# Binder mutations against a plastocyanin-like domain

The target is a plastocyanin-like domain-containing protein from Actinomycetes.

Target sequence: MFGAVVIDPPGLPEVDHEYLLVQNETYLGPAGDSDGPADAAVAPENVATGVPSLTMFNGHATQYMHAPLAAQVGDRVRIWVLAAGPSKGVSFHVVGGQFDTVYKEGVYLLRPGETGGGGAQVLDLASAQGGFVELEFSEPGTYPFVNHSLAEAERGAKGLIRVSP

Starting binder sequence: SNIEMQIAILERIMKVAPKQKLSKEELEVIAKYLLYRARKLKKQGSPEAEELYKQMKEFIEYIKKKH

Co-folded model of the target and the binder:
């Protein structure tokens, strides 16, 4: 049969806020006389340790602590997450939030109306994987997001979502 | 279809990424991920993956122009 039916592809549904977070790692050399990670030399040979000096979203460990992602009560928020590695995955979590949609590596793991109801606490990505989550907030406030592998959150894989009325 | 949704999802990343303050390094990670996903779709016999490759070429040129 030659005539594939031409169907307008279903676009990914629009949302009110859409963000992309790439988690990456930096391996630094000894911080002897250095004033901290920004002053220490990058030491790629330390990748073999599997213990990064910094784990960051979008290349800045404190960026989203100082400039939170924004949302409003009742808005649908989509957050893309990619685990750049080289070593660490991401257990992406929003503290005080729950995802109603989880998409990972080409598959919806959770989607309203298709996979049944419920919620998810994390999007779990191995190094080199990607996906997205969606959620809505019913209350205004400030909601942290983290890599719930909390050593990585302490190394900088964290930020804030500020939800206004 | 499932394949059409997967393509739409990958096209969406290319629209979202320029709206973020991403370094060239992070944009290259996204491009690598897109190439990986597109290759898998092409192996599944999806002719629609060829249009995705065209869009990815444009995205890669965008990345090069940032530096």
């Amino acid at each position: 049969m030659f005539g594939a039916v031409v169907i307008d592809p279903p676009g990914l549904p629009e949302v009110d806020h859409e963000y992309l977070l790439v988690q990456n790692e930096t391996y630094l050399g000894p911080a002897g006389d250095s004033d901290g990670p920004a002053d220490a030399a990058v030491a790629p040979e330390n990748v073999a340790t599997g213990v990064p000096s910094l784990t960051m979203f979008n290349g800045h460990a404190t960026q989203y602590m100082h400039a939170p992602l924004a949302a409003q009560v009742g808005d649908r928020v989509r957050i893309w997450v990619l685990a750049a590695g080289p070593s660490k995955g991401v257990s992406f979590h929003v503290v005080g939030g729950q995802f109603d949609t989880v998409y990972k590596e080409g598959v919806y793991l959770l989607r309203p109306g298709e996979t049944g109801g419920g919620g998810a606490q994390v999007l779990d990505l191995a190094s080199a994987q990607g996906g997205f989550v969606e959620l809505e907030f019913s209350e205004p406030g400030t909601y942290p997001f983290v890599n719930h592998s909390l050593a990585e959150a302490e190394r900088g894989a964290k930020g804030l979502i500020r939800v206004s009325p | 279809s499932n394949i059409e949704m997967q393509i739409a999802i990958l096209e969406r990343i290319m629209k979202v990424a320029p709206k973020q303050k991403l370094s060239k390094e992070e944009l290259e990670v996204i491009a690598k991920y897109l190439l990986y996903r597109a290759r898998k779709l092409k192996k599944q016999g999806s002719p629609e993956a060829e249009e995705l490759y065209k869009q990815m070429k444009e995205f890669i040129e965008y990345i090069k122009k940032k530096h």

The structures and effects described here come from a computational model and remain unverified by experiment.

## Round 1: E4->P + Y36->L + R37->L

Binder E4 grazes target I7 and P9, and binder Y36 brushes target E105. Binder R37 rests against E105 and hydrogen-bonds to its backbone.

Predicted affinity for this variant goes down, and the starting design remains the current lead. The model finds no dependable binding mode. Leucine cannot donate arginine's side-chain hydrogen bond, and proline may disturb the first helix, but these effects cannot be separated.

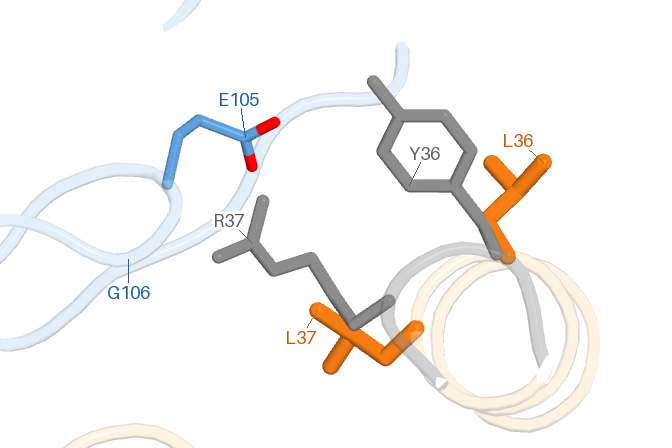
R37->L and Y36->L, overlaid on the earlier pose near target E105 and G106, with old side chains gray, new ones orange and target residues blue. Throughout, dashed lines are the polar contacts of just the one model drawn; the text counts only contacts that most of the models share.

## Round 2: I9->Y + R12->M + I13->V

All three positions lie on the binder's first helix and touch target W80. Binder I9 also meets target L12, Y103 and F132. Binder R12 contacts target L12 and forms salt bridges with E14 and E18, close to the target's like-charged R78.

The variant is predicted to be a weaker binder than the current lead and is set aside. Its placement is uncertain. Methionine gives up the salt bridges, while a larger residue at 9 and a smaller one at 13 may spoil the fit around the tryptophan.

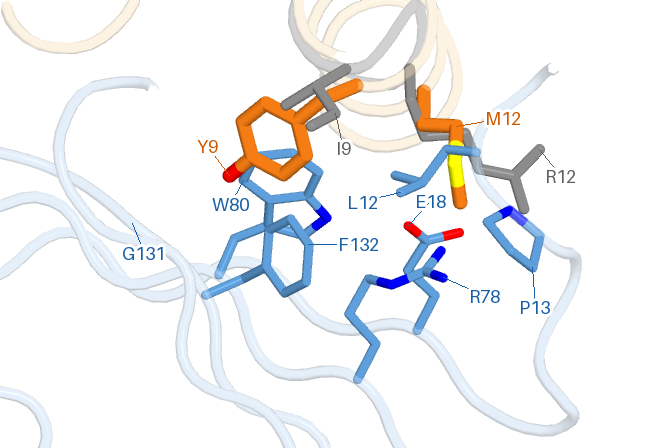
I9->Y and R12->M, overlaid on the earlier pose near target L12, E18, R78, W80 and F132.

## Round 3: Q6->T + V16->W + E25->P

In the first helix, binder Q6 lies against target G106 and binder V16 against target E18. Binder E25, in the second helix, only skims target N24.

Given these mutations, the binder is predicted to bind worse, so none is kept. No reliable complex emerges. Tryptophan may be too bulky for the valine's place, although threonine and proline, both less suited to helices, could also contribute.

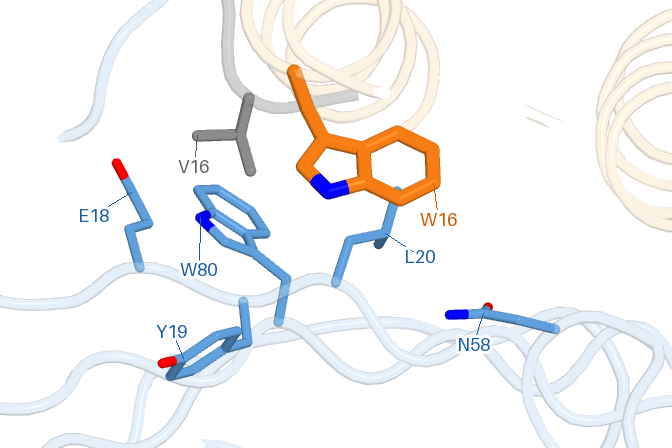
V16->W among target E18, Y19, L20, N58 and W80.

## Round 4: E26->T

Binder E26, early in the second helix, contacts target V22 and N58 and hydrogen-bonds to the backbone of G59.

In terms of predicted binding, E26->T is an improvement, and it becomes the current lead. Threonine keeps the V22 and N58 contacts but drops the bond to G59. Elsewhere, binder Q20 gains a hydrogen bond to the backbone of target L20. A short, neutral side chain probably sits more comfortably beside a valine than a carboxylate does, and may let the binder settle closer.

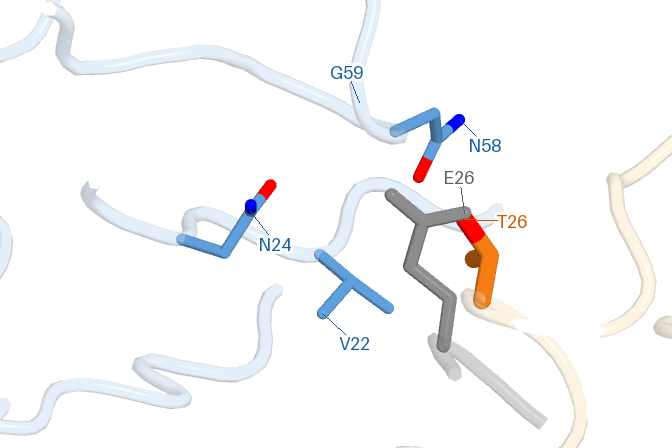
E26->T beside target V22, N24, N58 and G59.

## Round 5: L22->H + I30->L + R37->K

Binder L22, in the loop between the first two helices, touches target N58. Binder I30 covers target L20 and V22, and binder R37 leans on target E105.

Predicted affinity stays about the same, and the current lead is retained. Histidine still meets N58, leucine keeps L20 but loses V22, and lysine forms a salt bridge with E105. The first helix also trades contacts: binder M5 reaches target Y103, for example, while binder I9 leaves target L12 and F132. Gains and losses plausibly cancel.

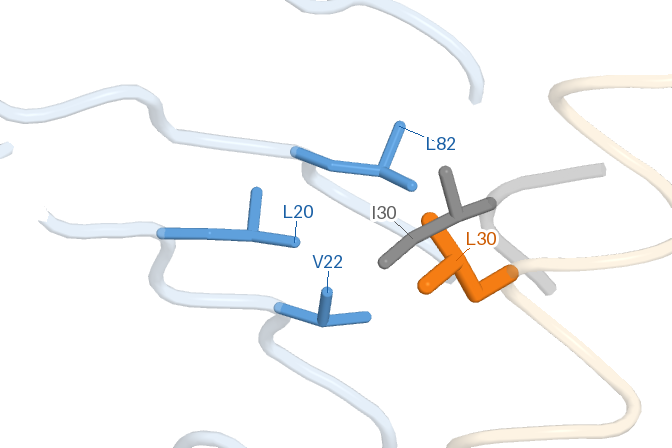
I30->L facing target L20, V22 and L82.

## Round 6: R12->K + L22->I

Binder R12 lies along target L12, E18 and W80 and pairs with the charges of E14 and E18. Binder L22 touches target N58.

This variant is expected to be a much weaker binder than the current lead and is discarded. The model cannot place it with confidence. Lysine preserves the charge but lacks arginine's flat guanidinium group, which can bridge carboxylates and lie against an aromatic ring. Charge alone may therefore be insufficient, though the branched isoleucine could also upset the loop.

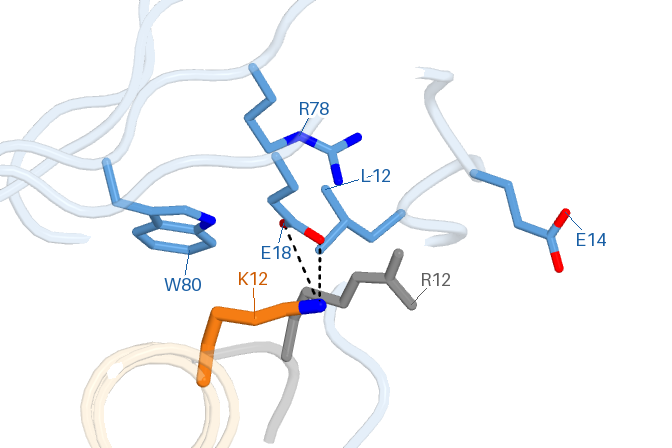
R12->K with target L12, E14, E18, R78 and W80.

## Round 7: Q6->K + R12->Q + Q20->L

Binder Q6 touches target G106, and binder R12 links target E14, E18 and W80. Binder Q20 rests on target Y19 and L20 and hydrogen-bonds to the L20 backbone.

With these mutations the binder is expected to bind far worse, and the current lead stands. No trustworthy pose is found. Glutamine at 12 cannot form salt bridges, and leucine at 20 has no polar side-chain group to offer the target's strand, so the helix may lose separate anchors at once.

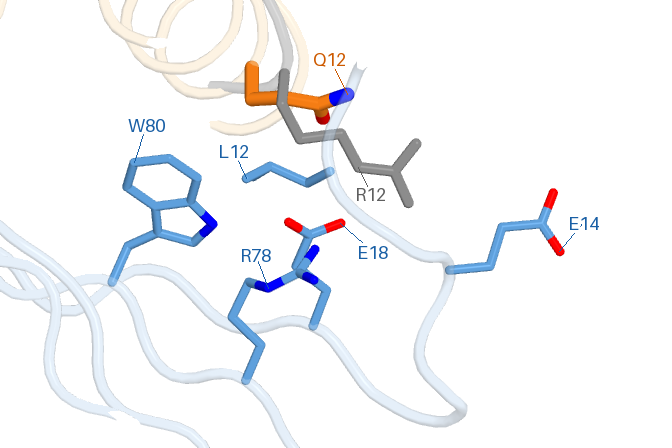
R12->Q with target L12, E14, E18, R78 and W80.

## Round 8: I9->V + R12->Y

Binder I9 sits among target L12, W80, Y103 and F132. One turn along, binder R12 shares L12 and W80 and salt-bridges to target E14 and E18.

For predicted binding, the pair is a large step backward and is dropped. Its binding mode is unresolved. Valine offers less hydrophobic surface, and tyrosine brings no positive charge to the glutamates. Every replacement of R12 so far accompanies a decline, which suggests that arginine matters, although it never changes alone.

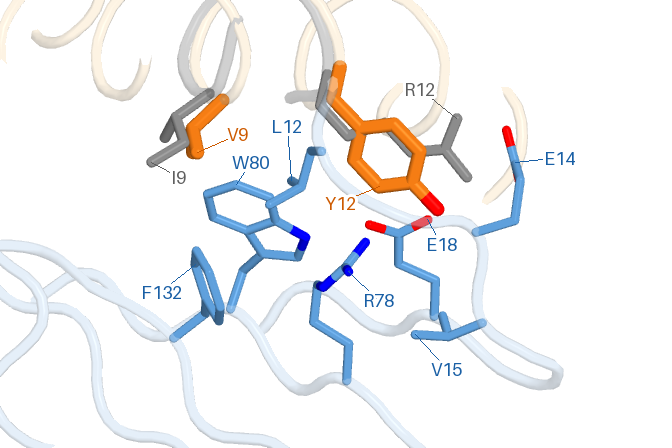
R12->Y and I9->V, overlaid on the earlier pose near target L12, E14, E18, R78, W80 and F132.

## Round 9: V29->I + K54->R

Binder V29, in the second helix, touches target V22 and A84. Binder K54, in the third helix, makes no lasting contact with the target.

Predicted affinity goes up, and both mutations enter the current lead. Binder I29 retains target V22 and exchanges A84 for N24, while R54 stays out of the interface. The extra carbon may fill the space over the target's strand more fully, but an indirect contribution from R54 cannot be excluded.

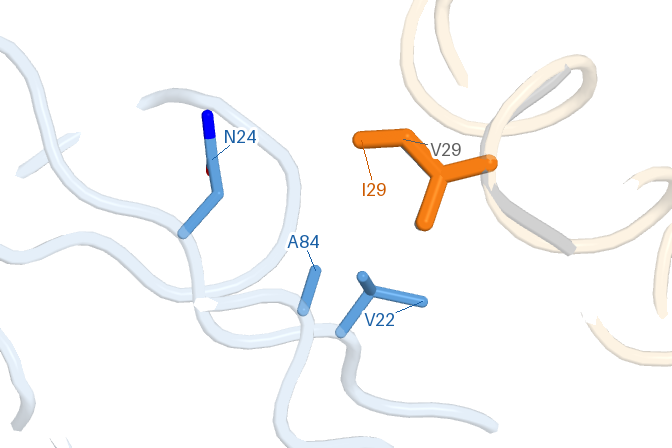
V29->I next to target V22, N24 and A84.

## Round 10: Q6->M + K19->R

Binder Q6 contacts target G106, whereas binder K19, further along the same helix, has no persistent partner on the target.

The variant is predicted to be a stronger binder and becomes the current lead. Neither new side chain holds a steady contact, but the pose shifts. Binder S1 makes a backbone-to-backbone hydrogen bond with target G106, and binder N2 and E4 reach target E105 and P10, respectively. Meanwhile, binder I9 leaves target Y103 and F132, and binder R12 leaves target L12. The gain may come from seating the N-terminus, though the contacts do not show how either mutation causes this.

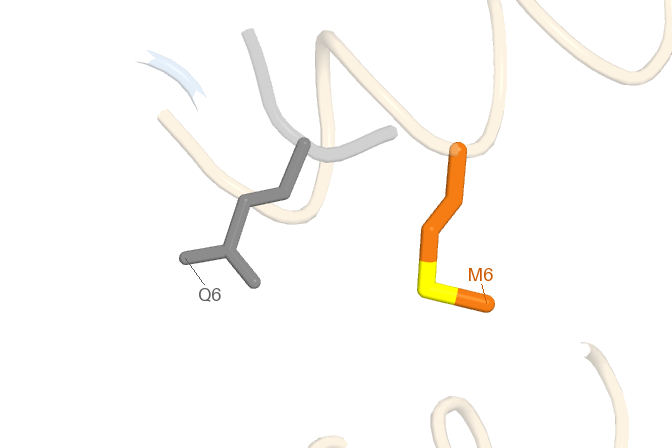
Q6->M, with the old binder overlaid on the new pose and no target residue near enough to be drawn.

## Round 11: Y33->F

Binder Y33 lies against target L82, A83, A84, A128 and Q129 and hydrogen-bonds to the backbone of A128, Q129 and G130.

Given Y33->F, the binder is predicted to bind far worse, so the current lead keeps its tyrosine. Phenylalanine preserves the ring contacts but has no hydroxyl for the hydrogen bonds. Binder N2, E4 and E11 also lose their contacts with target E105, P10 and P9, respectively. In this sequence, the hydroxyl appears to help hold the overall pose.

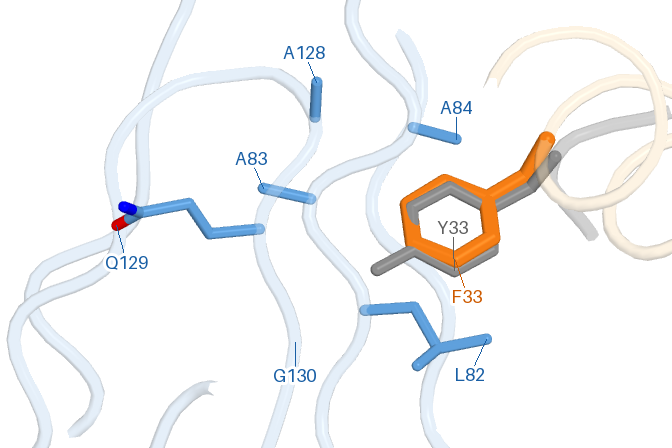
Y33->F against target L82, A83, A84, A128, Q129 and G130.

## Round 12: A31->L + Y33->F + R37->K

Binder A31 has no steady target contact, and binder Y33 makes the ring contacts and hydrogen bonds just described. Binder R37 salt-bridges to target E105, touches target A128 and bonds to its backbone.

In predicted binding, this combination improves on the current lead and replaces it. Binder F33 keeps the ring contacts, K37 keeps the salt bridge and backbone bond, and L31 stays off the target. Binder N2 gains a hydrogen bond to target E105 and binder Y36 reaches target A128, while a few first-helix contacts lapse.

Since Y33->F alone is strongly unfavorable, its effect evidently depends on L31, K37 or both. The slimmer lysine may let neighboring residues settle around E105 and A128, or leucine may adjust the binder's own packing.

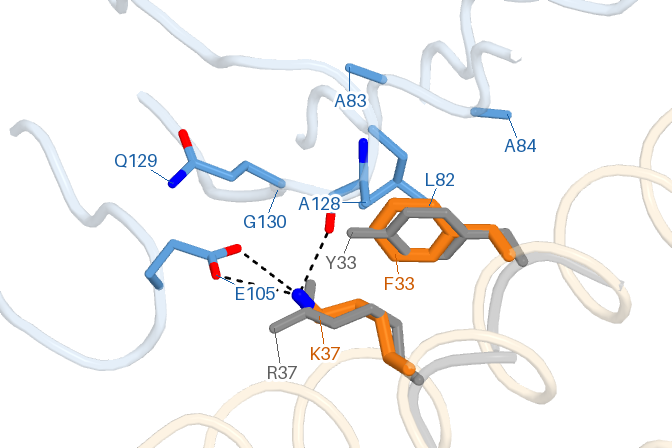
Y33->F and R37->K with target L82, A83, A84, E105, A128, Q129 and G130.

## Round 13: M5->I + Q20->I

Binder M5 lies against target Y103, E105 and G130. Binder Q20 touches target Y19 and hydrogen-bonds to target Y64 and the backbone of target L20.

Predicted affinity falls sharply, and neither mutation is kept. The model settles on no convincing pose. Isoleucine lacks both methionine's flexible reach and glutamine's amide, so each end of the first helix may lose its hold. As in round 7, a hydrophobic residue at 20 accompanies a large decline without being isolated as its cause.

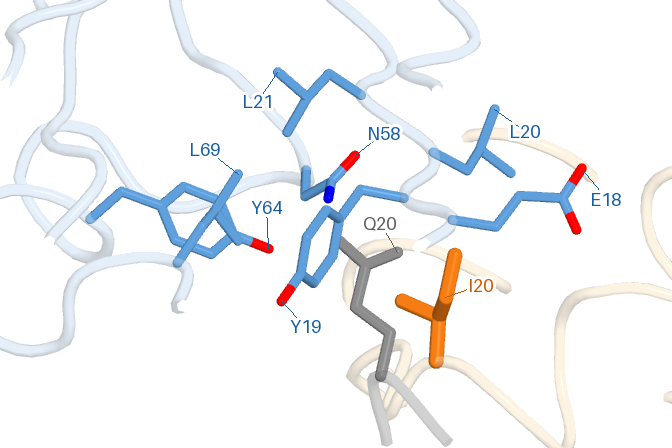
Q20->I near target Y19, L20, N58 and Y64.

## Round 14: V16->E + F33->Y

Binder V16 rests on target E18 and Y19, and binder F33 covers target L82, A83, A84, A128 and Q129.

The variant is expected to be a far weaker binder, leaving the current lead in place. Its position on the target is unclear. A glutamate beside target E18 would invite charge repulsion. Tyrosine serves at 33 in earlier leads, making E16 the likelier cause, but the hydroxyl may no longer fit alongside L31 and K37.

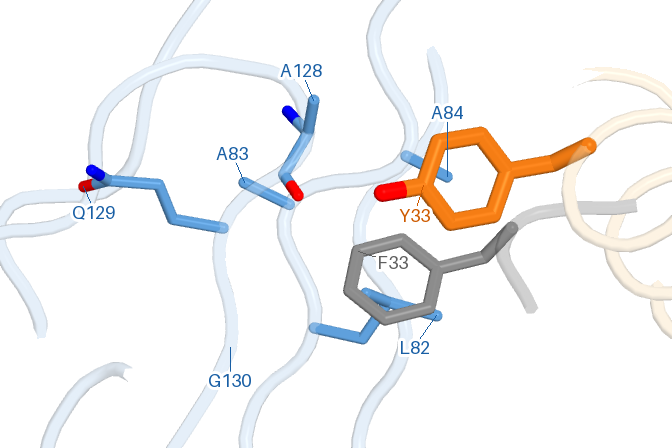
F33->Y against target L82, A83, A84, A128, Q129 and G130.

## Round 15: I9->S + F33->Y

Binder I9 now touches only target W80, while binder F33 occupies the patch around target L82 and A128.

With this pair, the binder is expected to bind much worse, and it is not carried forward. No dependable complex is modelled. Small, polar serine would leave the tryptophan less covered. However, this round and the previous one share F33->Y, so the tyrosine could contribute to both losses.

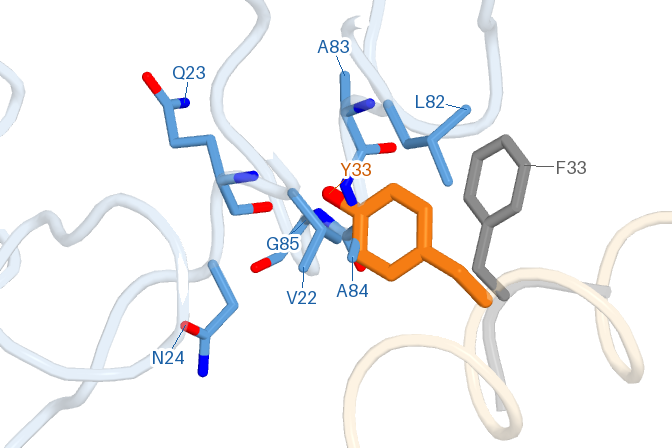
F33->Y, overlaid on the earlier pose near target V22, N24, L82, A83 and A84.

## Round 16: E11->S + K15->E + I29->Y

Binder E11 glances off target P10 and G11, binder K15 salt-bridges to target E14, and binder I29 contacts target V22 and N24.

In terms of predicted binding, this is a large step backward, and the current lead is unchanged. The pose moves. Binder S11 touches target V6 and bonds to the backbone of target I7, E15 loses the salt bridge, and Y29 keeps target N24 but trades V22 for A84. Binder S1 and N2 come away from target G106 and E105. Charge reversal near E14 and extra bulk at 29 could each displace the binder, and the new contacts apparently do not compensate.

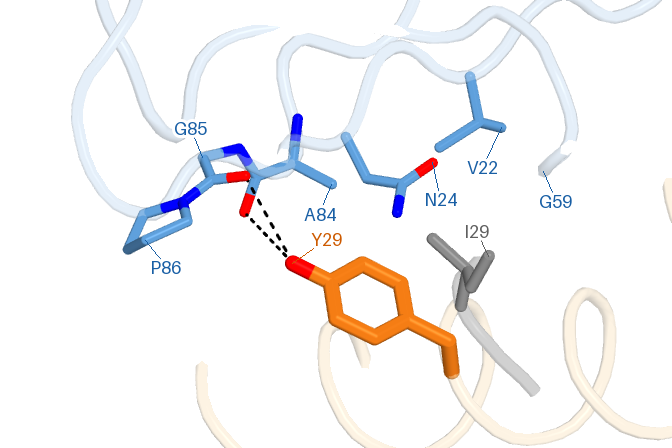
I29->Y near target V22, N24, G59, A84, G85 and P86.

## The final design

The best design overall comes from round 12 and carries Q6->M + K19->R + E26->T + V29->I + A31->L + Y33->F + R37->K + K54->R. It is predicted to bind far better than the starting design, and its interface is modelled with confidence.

Final binder sequence: SNIEMMIAILERIMKVAPRQKLSKETLEIILKFLLYKARKLKKQGSPEAEELYRQMKEFIEYIKKKH

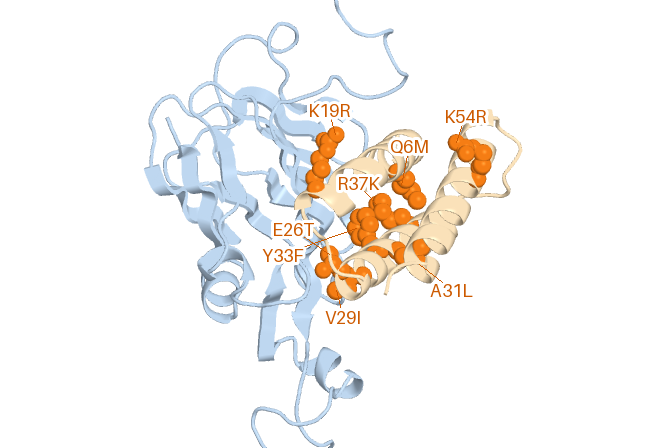
The final complex, with the target pale blue, the binder pale orange and side chains that differ from the start as orange spheres.

## What this target wants from a binder

The predictions favor two helices that cover the target's exposed strands, with polar anchors around a hydrophobic center. Most mutations are tested in groups, so preferences at single positions are largely inferred.

On the binder's first helix, they favor A8 and I9 over target W80, I13 on target L20, and a compact V16 beside target E18 and Y19. Binder R12 and K15 supply positive charge to the target's acidic E14 and E18 patch. Binder Q20 offers an amide to target Y64 and the L20 backbone. At the N-terminus, binder S1, N2 and the flexible M5 engage the region of target Y103, E105 and G106.

On the second helix, they favor a small, neutral T26 at target N58, and aliphatic I29 and I30 over target V22. Binder position 33 suits an aromatic ring near target L82 and A128, with Y36 alongside and a positive residue at 37 for target E105. Phenylalanine at 33 is favored only in the company of L31 and K37.

The predictions argue against replacing binder R12, resizing I9, making position 20 hydrophobic, placing acids at 15 or 16, or putting large aromatics at 16 or 29. They also caution against judging a mutation apart from its neighbors, since the same change can belong to both a predicted loss and a predicted gain.